User: The target is prefoldin subunit 2 from Ogataea: MSLQAKYDQFQQTIESLNTKIVQLHSQIDEHGIVLATLKDAPPERKCYRMIGGSLVELVAGNAAKILEENLDGMKKSVATLTEELKKQQKEFLDWKEKNNIRIVKAN

The starting binder is a nanobody: EVQLVESGGGVVQPGGSLRLSCAASGFTLSKYNMYWYRQAAGIERELIASILPLGFIYYADSVKGRFTISRDNSENTMYLQMNSLRAEDTGLYYCVKGEPGIGPFGNPSDNDHWGQGTLVTVSS

Predicted structure:
């Protein structure tokens, strides 16, 4: 693999990880908003969720439990992706030093 | 700035239908709790329906089965399809944006953003 191809591969991998982390943070925020609303209601209060064009009846307490589990999973995924991002950034820096790669900027 | 513009109100006979629209600007509608309220003369505002992020929906018992809330994220617009209308559905209908951390099923704080309202009159 050429030096340019490896450089591009590192950059694409790092950008992909950043994009996934940003997307997960957006989903975490949405879960937080809905969860606050559901927890402020009596747990037996009926609500609905549109899933695949079908309206599914739920109770607020059960919906909150499902969202809490999803939220926990997404937070763990962010932690995992953040550690992988740090690893890739370090490998990229090490690779650049090993191969005497220099970033040339236009004056 | 946040703006909410309701439209689609009018005069209909009992059993008729109307579709209300709420065009939103200044924020992404799908990321917030959104509400339809109505107010008849001499009565406090009543929550009719809400749509939350992730597709969660609530209906008041008085409209369940007759009204359908929806949104179109590409148009940043929320809708209320009102079928089988009755005289008691007459009132001023408001689109409301909920603030984060406040606004249970149907009780947004005074700090929520409200539209100007659109009038629905159901008369024989």
């Amino acid at each position: 693999m050429s030096l340019q191809a490896k450089y591009d591969q590192f950059q694409q991998t790092i950008e992909s990880l950043n994009t996934k982390i940003v997307q997960l943070h957006s989903q975490i925020d949405e879960h937080g908003i809905v969860l606050a609303t559901l927890k402020d209601a009596p747990p037996e209060r009926k609500c609905y969720r549109m899933i695949g064009g079908s309206l599914v009846e739920l109770v607020a307490g059960n919906a909150a439990k499902i969202l809490e589990e999803n939220l926990d999973g997404m937070k763990k995924s962010v932690a995992t992706l953040t550690e992988e991002l740090k690893k890739q950034q370090k490998e990229f820096l090490d690779w650049k030093e090993k191969n005497n790669i220099r970033i040339v900027k236009a004056n | 700035e946040v703006q909410l513009v309701e439209s689609g109100g009018g005069v209909v006979q009992p059993g008729g239908s109307l579709r209300l629209s709420c065009a939103a600007s200044g924020f992404t509608l799908s990321k917030y709790n959104m509400y339809w309220y109505r107010q008849a003369a001499g009565i406090e505002r009543e929550l009719i329906a809400s749509i939350l992020p992730l597709g969660f929906i609530y209906y008041a018992d008085s409209v369940k089965g007759r009204f359908t809330i929806s949104r179109d994220n590409s148009e940043n617009t929320m809708y209320l399809q009102m079928n089988s209308l009755r005289a008691e559905d007459t009132g001023l209908y408001y689109c409301v944006k909920g603030e984060p951390g406040i606004g249970p099923f149907g009780n947004p704080s005074d700090n929520d953003h409200w539209g100007q309202g659109t009038l629905v009159t159901v008369s024989s």

Where do they meet?

Expert: The site combines a helical face of the target, including E30, I33, V34, T37 and L38, with a strand running from K46 to M50 and the loop between them. The binder's CDR2 lies against both helix and strand, with CDR1 near the helix and CDR3 near the loop. Numbering is sequential along each chain and follows no antibody scheme. All structures and binding effects here are predicted by computation, not measured.

User: What happens with P53G in the binder's CDR2?

Expert: This candidate scores far below the starting design, which remains the running best. P53 rests against E30, I33 and V34 on the target helix, and with glycine no reliable binding pose is predicted. Removing the proline ring probably costs both nonpolar contact and backbone rigidity.

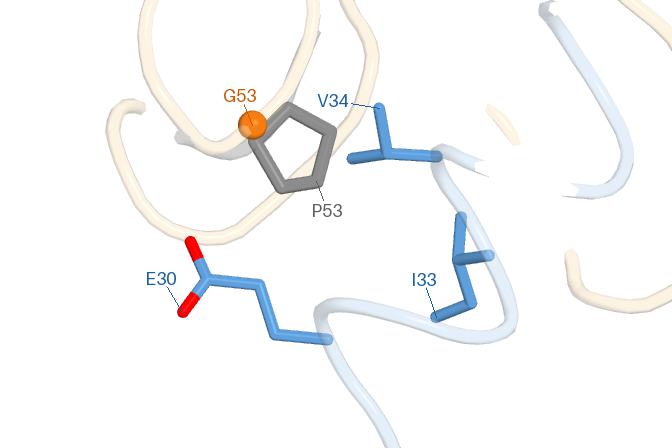
P53G beside target E30, I33 and V34, with the old side chain gray, the new residue orange and target residues blue. Each close-up shows one of several predicted models, with close polar atoms joined by dashes; the discussion ignores those that don't recur across predictions.

User: And F56D, further along that loop?

Expert: It is predicted to be very harmful. The binder's F56 sits between helix and strand, touching target V34, L38, R49, A63 and L67. The aspartate variant cannot be placed with confidence, plausibly because a short, charged side chain is costly to bury in this largely nonpolar pocket.

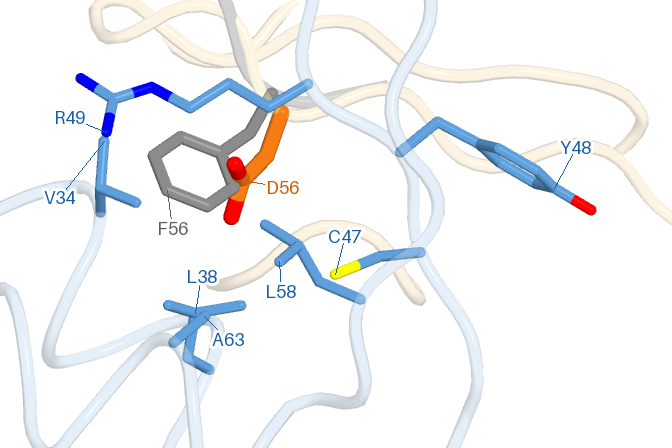
F56D overlaid on the earlier pose, among target V34, L38, R49 and A63.

User: How does a large side chain fare, as in P53W?

Expert: It scores far below the running best. The compact proline fits against target E30, I33 and V34, whereas tryptophan leaves the pose uncertain. Its bulky rings may crowd the helix, and the loop also loses proline's constraint.

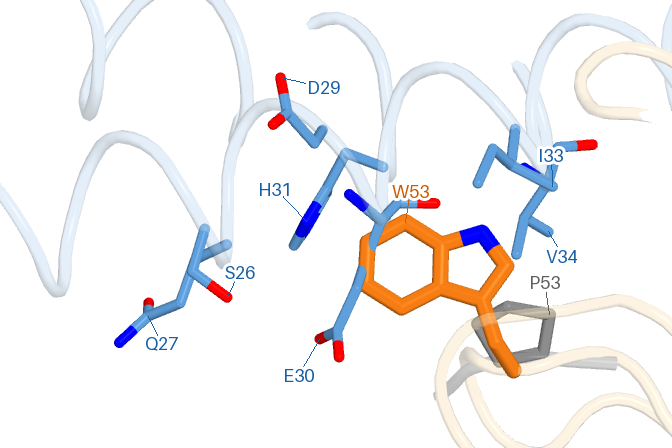
P53W overlaid on the earlier pose, near target S26, E30, I33 and V34.

User: What about P53K with Y58D, both in CDR2?

Expert: The pair is predicted to be strongly harmful. It replaces the proline against the helix and a tyrosine that touches and hydrogen-bonds to target R45. Lysine near target E30 and aspartate near R45 might look complementary in charge, but no dependable complex emerges, and the two effects cannot be separated.

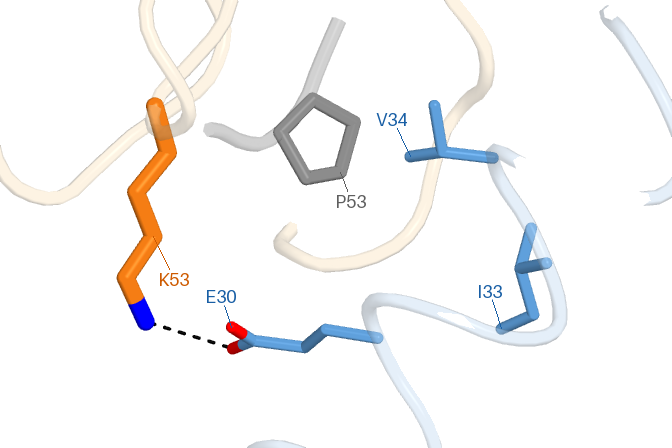
P53K beside target E30, I33 and V34.

User: And P53S together with F105L in CDR3?

Expert: This candidate scores far below the running best, with no trustworthy pose. Serine puts a small polar group where proline meets target I33 and V34, while leucine replaces a ring lying against target A41 and R45. Either substitution could contribute.

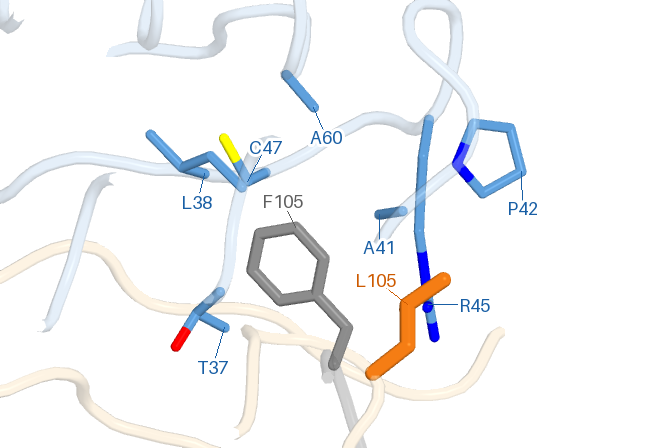
F105L overlaid on the earlier pose, near target A41, P42 and R45.

User: What do G55I in CDR2 and F105H do?

Expert: Together they are predicted to be harmless, scoring about level with the running best, and are not carried forward. The binder's I55 keeps glycine's backbone hydrogen bond to target M50 and adds packing against that residue. Like phenylalanine, H105 touches target A41, but it also reaches P42 and hydrogen-bonds to R45. These new contacts bring no clear net gain.

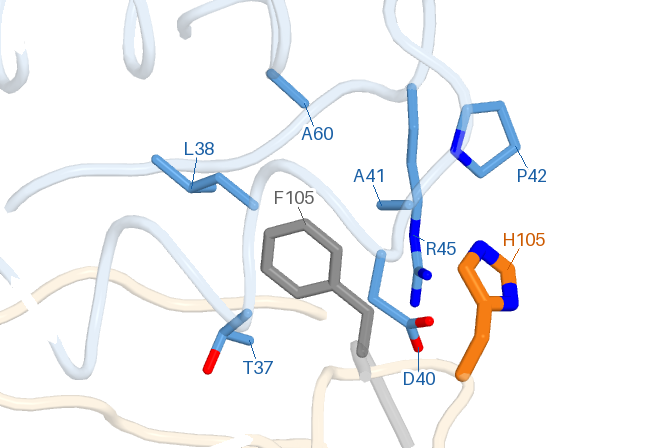
F105H beside target A41, P42 and R45.

User: How about F56D combined with P104Y in CDR3?

Expert: The combination scores far below the running best. The binder's P104 only grazes target T37 and D40, and the new pose is too uncertain to show what tyrosine does. F56D is very harmful alone, so losing the ring from its pocket could explain the result.

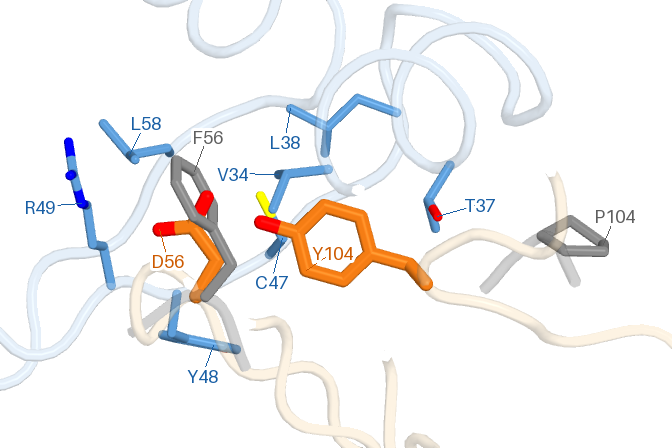
F56D and P104Y overlaid on the earlier pose, near target V34, T37, L38 and R49.

User: What about L54T in CDR2 with F105E?

Expert: They are predicted to be very harmful, leaving no credible pose. The binder's L54 nestles against target E30, H31 and V34, while its backbone hydrogen-bonds to R49. Threonine may be too short to fill that space, and glutamate at 105 swaps a ring for a negative charge near target D40. Neither effect is isolated here.

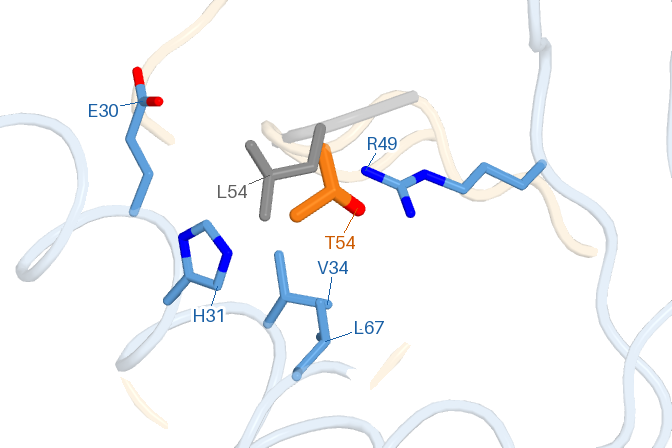
L54T overlaid on the earlier pose, among target E30, H31, V34 and R49.

User: And K31N in CDR1 with F56V?

Expert: This pair scores far below the running best, and its placement is unresolved. The binder's K31 only brushes target S26, E30 and I33, whereas F56 occupies the pocket by V34 and L38. Valine is nonpolar but probably too small there, though K31N may contribute.

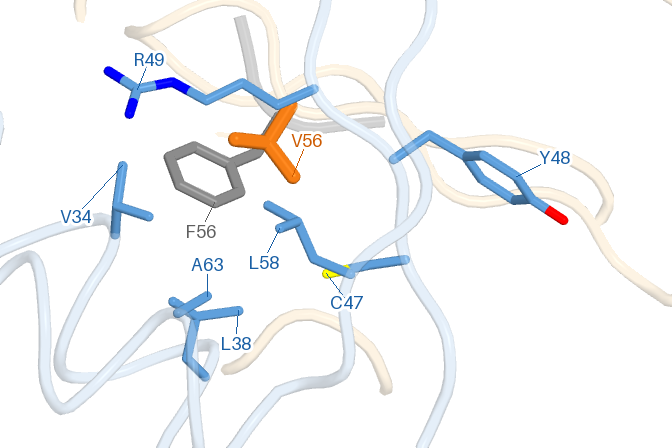
F56V overlaid on the earlier pose, among target V34, L38, R49 and A63.

User: What does P53N do?

Expert: It is predicted to be highly harmful. Proline's fit against target E30, I33 and V34 gives way to an unreliable pose. Asparagine's amide needs hydrogen-bond partners, which the isoleucine and valine side chains cannot supply, so it probably suits this patch poorly.

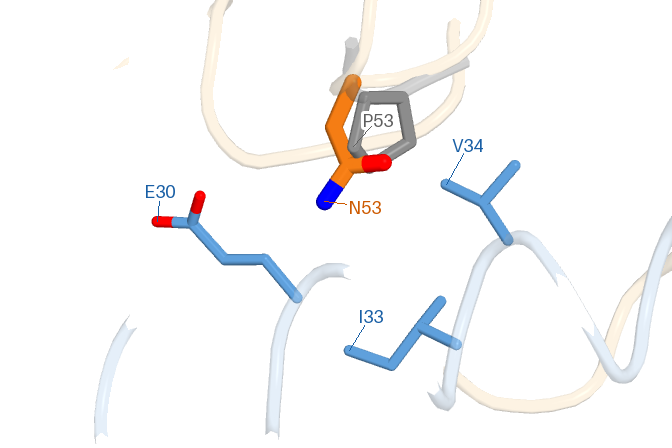
P53N beside target E30, I33 and V34.

User: How does I57D in CDR2 fare?

Expert: It scores far below the running best. The binder's I57 pairs with target Y48 through a backbone hydrogen bond and also leans on that residue. Aspartate could in principle keep the bond, yet no convincing complex is predicted, suggesting that the nonpolar, strand-favoring side chain supports the pairing.

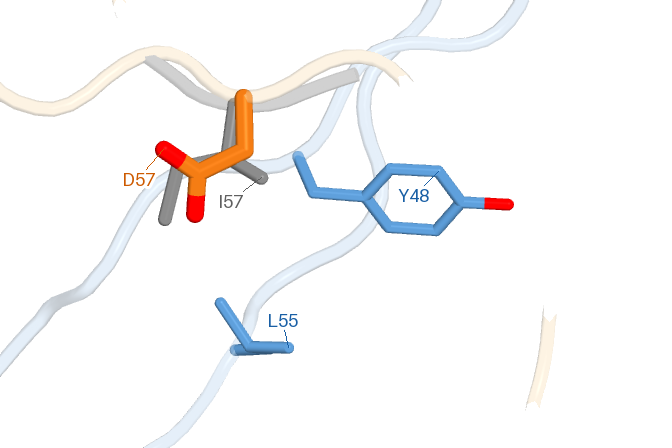
I57D beside target Y48 and L55.

User: And L54I?

Expert: The substitution is predicted to be very harmful. Leucine contacts target E30, H31 and V34, while its isomer yields no settled pose. Size and greasiness hardly change, so shape is the likely cause: isoleucine branches closer to the backbone, as threonine does.

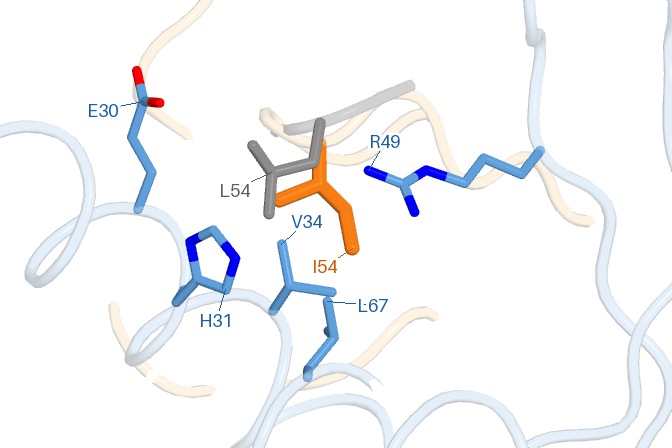
L54I overlaid on the earlier pose, among target E30, H31, V34 and R49.

User: What about P53A?

Expert: Alanine scores far below proline, with the binder's position left in doubt. A small nonpolar group is apparently not enough against target E30, I33 and V34. Alongside the glycine, tryptophan and asparagine results, this points to the ring's particular shape or its hold on the backbone.

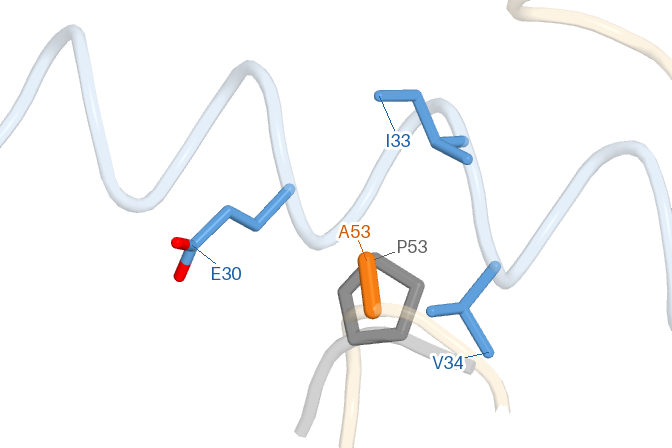
P53A overlaid on the earlier pose, beside target E30, I33 and V34.

User: What happens with Y59H in CDR2 and G103Y in CDR3?

Expert: The pair is predicted to be harmless but no help, so the running best stands. The binder's Y59 rests on target Y48 and G103 skims T37, while neither replacement makes a steady contact. Binder I57 and Y58 also lose their packing on target Y48 and R45. In exchange, binder K31, L54 and F56 gain contact with target E30, L67 and C47, respectively, which may offset the losses.

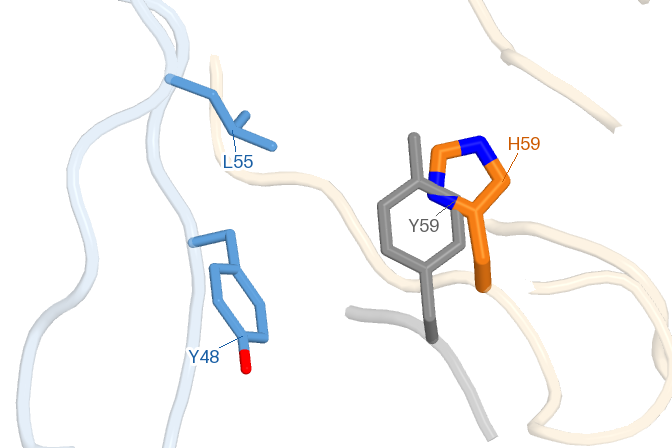
Y59H near target Y48 and L55.

User: How about S30Y in CDR1 with F56M?

Expert: This candidate scores far below the running best and has no well-defined pose. The binder's S30 has no lasting target contact to lose. Flexible methionine may fill the pocket at target V34 and L38 less well than a flat ring, although harm from the new tyrosine cannot be excluded.

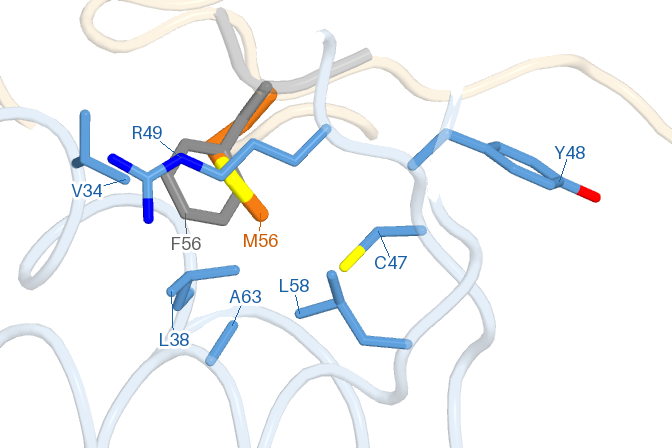
F56M among target V34, L38, R49 and A63.

User: And N33R in CDR1 with F56R?

Expert: These substitutions are predicted to be severely harmful, with no reliable arrangement of the complex. N33R replaces a hydrogen-bond partner of target T37, and F56R brings positive charge to the nonpolar pocket beside target R49. Both are plausible causes.

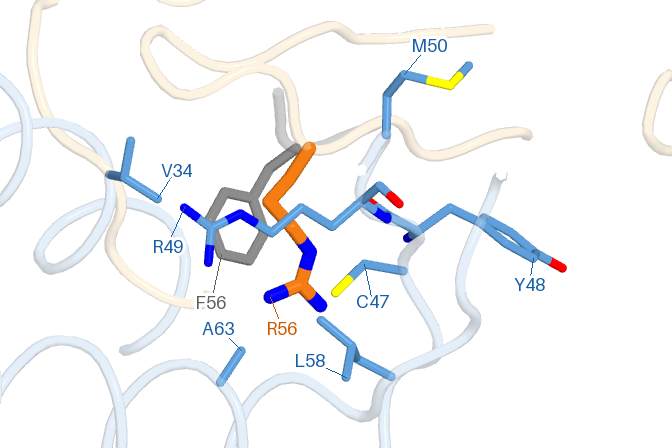
F56R overlaid on the earlier pose, near target V34, R49 and A63.

User: What do I102V and G103L in CDR3 do?

Expert: This candidate scores above the running best and takes its place, so both substitutions carry forward. Binder position 102 makes no steady target contact before or after. Where G103 only skims target T37, L103 lies against D40. That added surface at the helix end is a plausible reason, but neither substitution is tested alone.

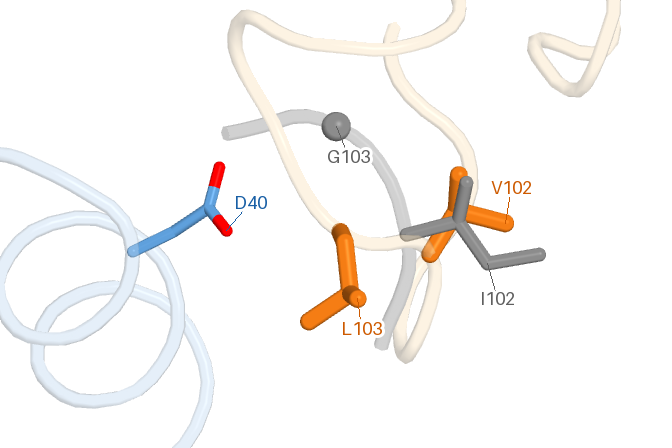
G103L and I102V with target D40, the old binder overlaid on the new pose.

User: On that background, how does L54R fare?

Expert: It scores far below the new running best. Leucine's contacts with target E30, H31 and V34 give way to an uncertain pose. Arginine might pair with E30, but it is long and would also sit near target R49. As with isoleucine, losing leucine's fit is a likely cost.

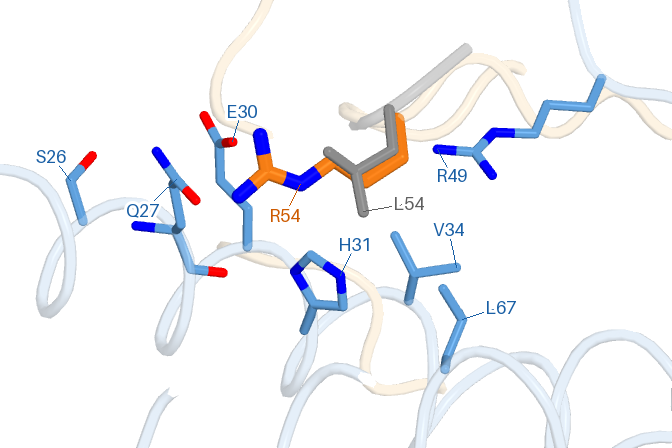
L54R overlaid on the earlier pose, near target E30, H31, V34 and R49.

User: And Y58F?

Expert: It is predicted to be helpful and joins the running best. Before this substitution, the binder's Y58 touches target R45 but no longer makes the hydrogen bond seen at the start. F58 keeps that contact and adds target L38 and C47. Binder Y59 also gains a backbone hydrogen bond to target R45, and binder F105 reaches target D40. Dropping the hydroxyl probably lets the ring settle into less polar surroundings.

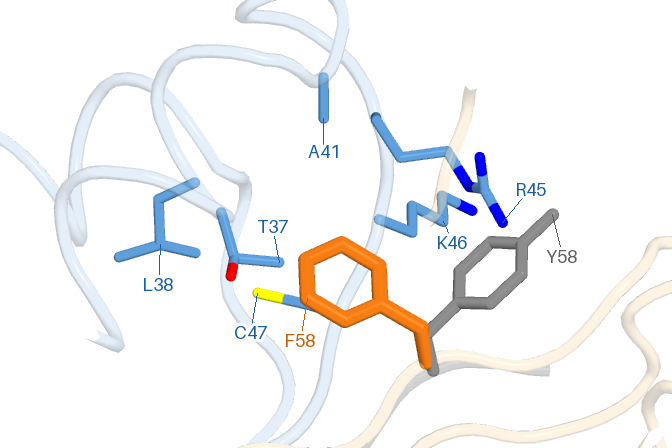
Y58F among target L38, R45 and C47.

User: Which design is best overall?

Expert: The one carrying Y58F, I102V and G103L, which scores far above the start and has a confidently predicted interface: EVQLVESGGGVVQPGGSLRLSCAASGFTLSKYNMYWYRQAAGIERELIASILPLGFIFYADSVKGRFTISRDNSENTMYLQMNSLRAEDTGLYYCVKGEPGVLPFGNPSDNDHWGQGTLVTVSS

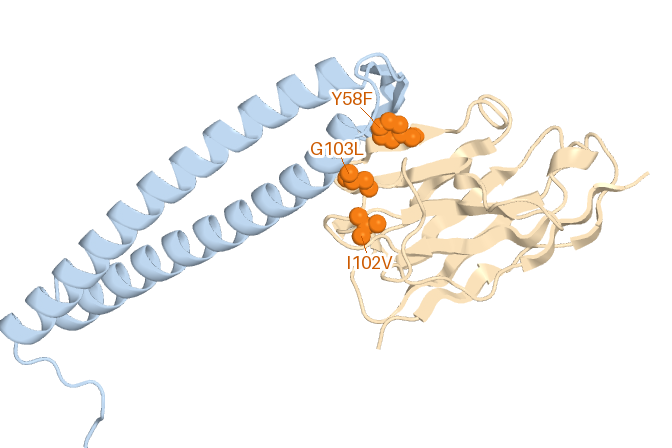
The whole final complex, with the target pale blue, the binder pale orange and side chains that differ from the start as orange spheres.

User: What does this target want from a binder?

Expert: The predictions favor a CDR2 that fits the helix with closely matched nonpolar side chains and pairs with the strand through its backbone. That means proline at binder position 53 against target I33 and V34, leucine at 54 by target H31, and phenylalanine at 56 between helix and strand. Binder positions 55 and 57 hydrogen-bond to the backbone of target M50 and Y48, with isoleucine strongly preferred over aspartate at 57. At 58, phenylalanine is favored over tyrosine beside target L38 and C47.

The edges look more tolerant. Leucine at binder position 103, introduced with V102, covers target A36 and D40 in the final model, and positions 55, 59 and 105 each accept a replacement within a neutral pair. The predictions argue against replacing P53, putting charge at 54, 56 or 57, or assuming that similar nonpolar residues are interchangeable in the core, where even L54I is very harmful.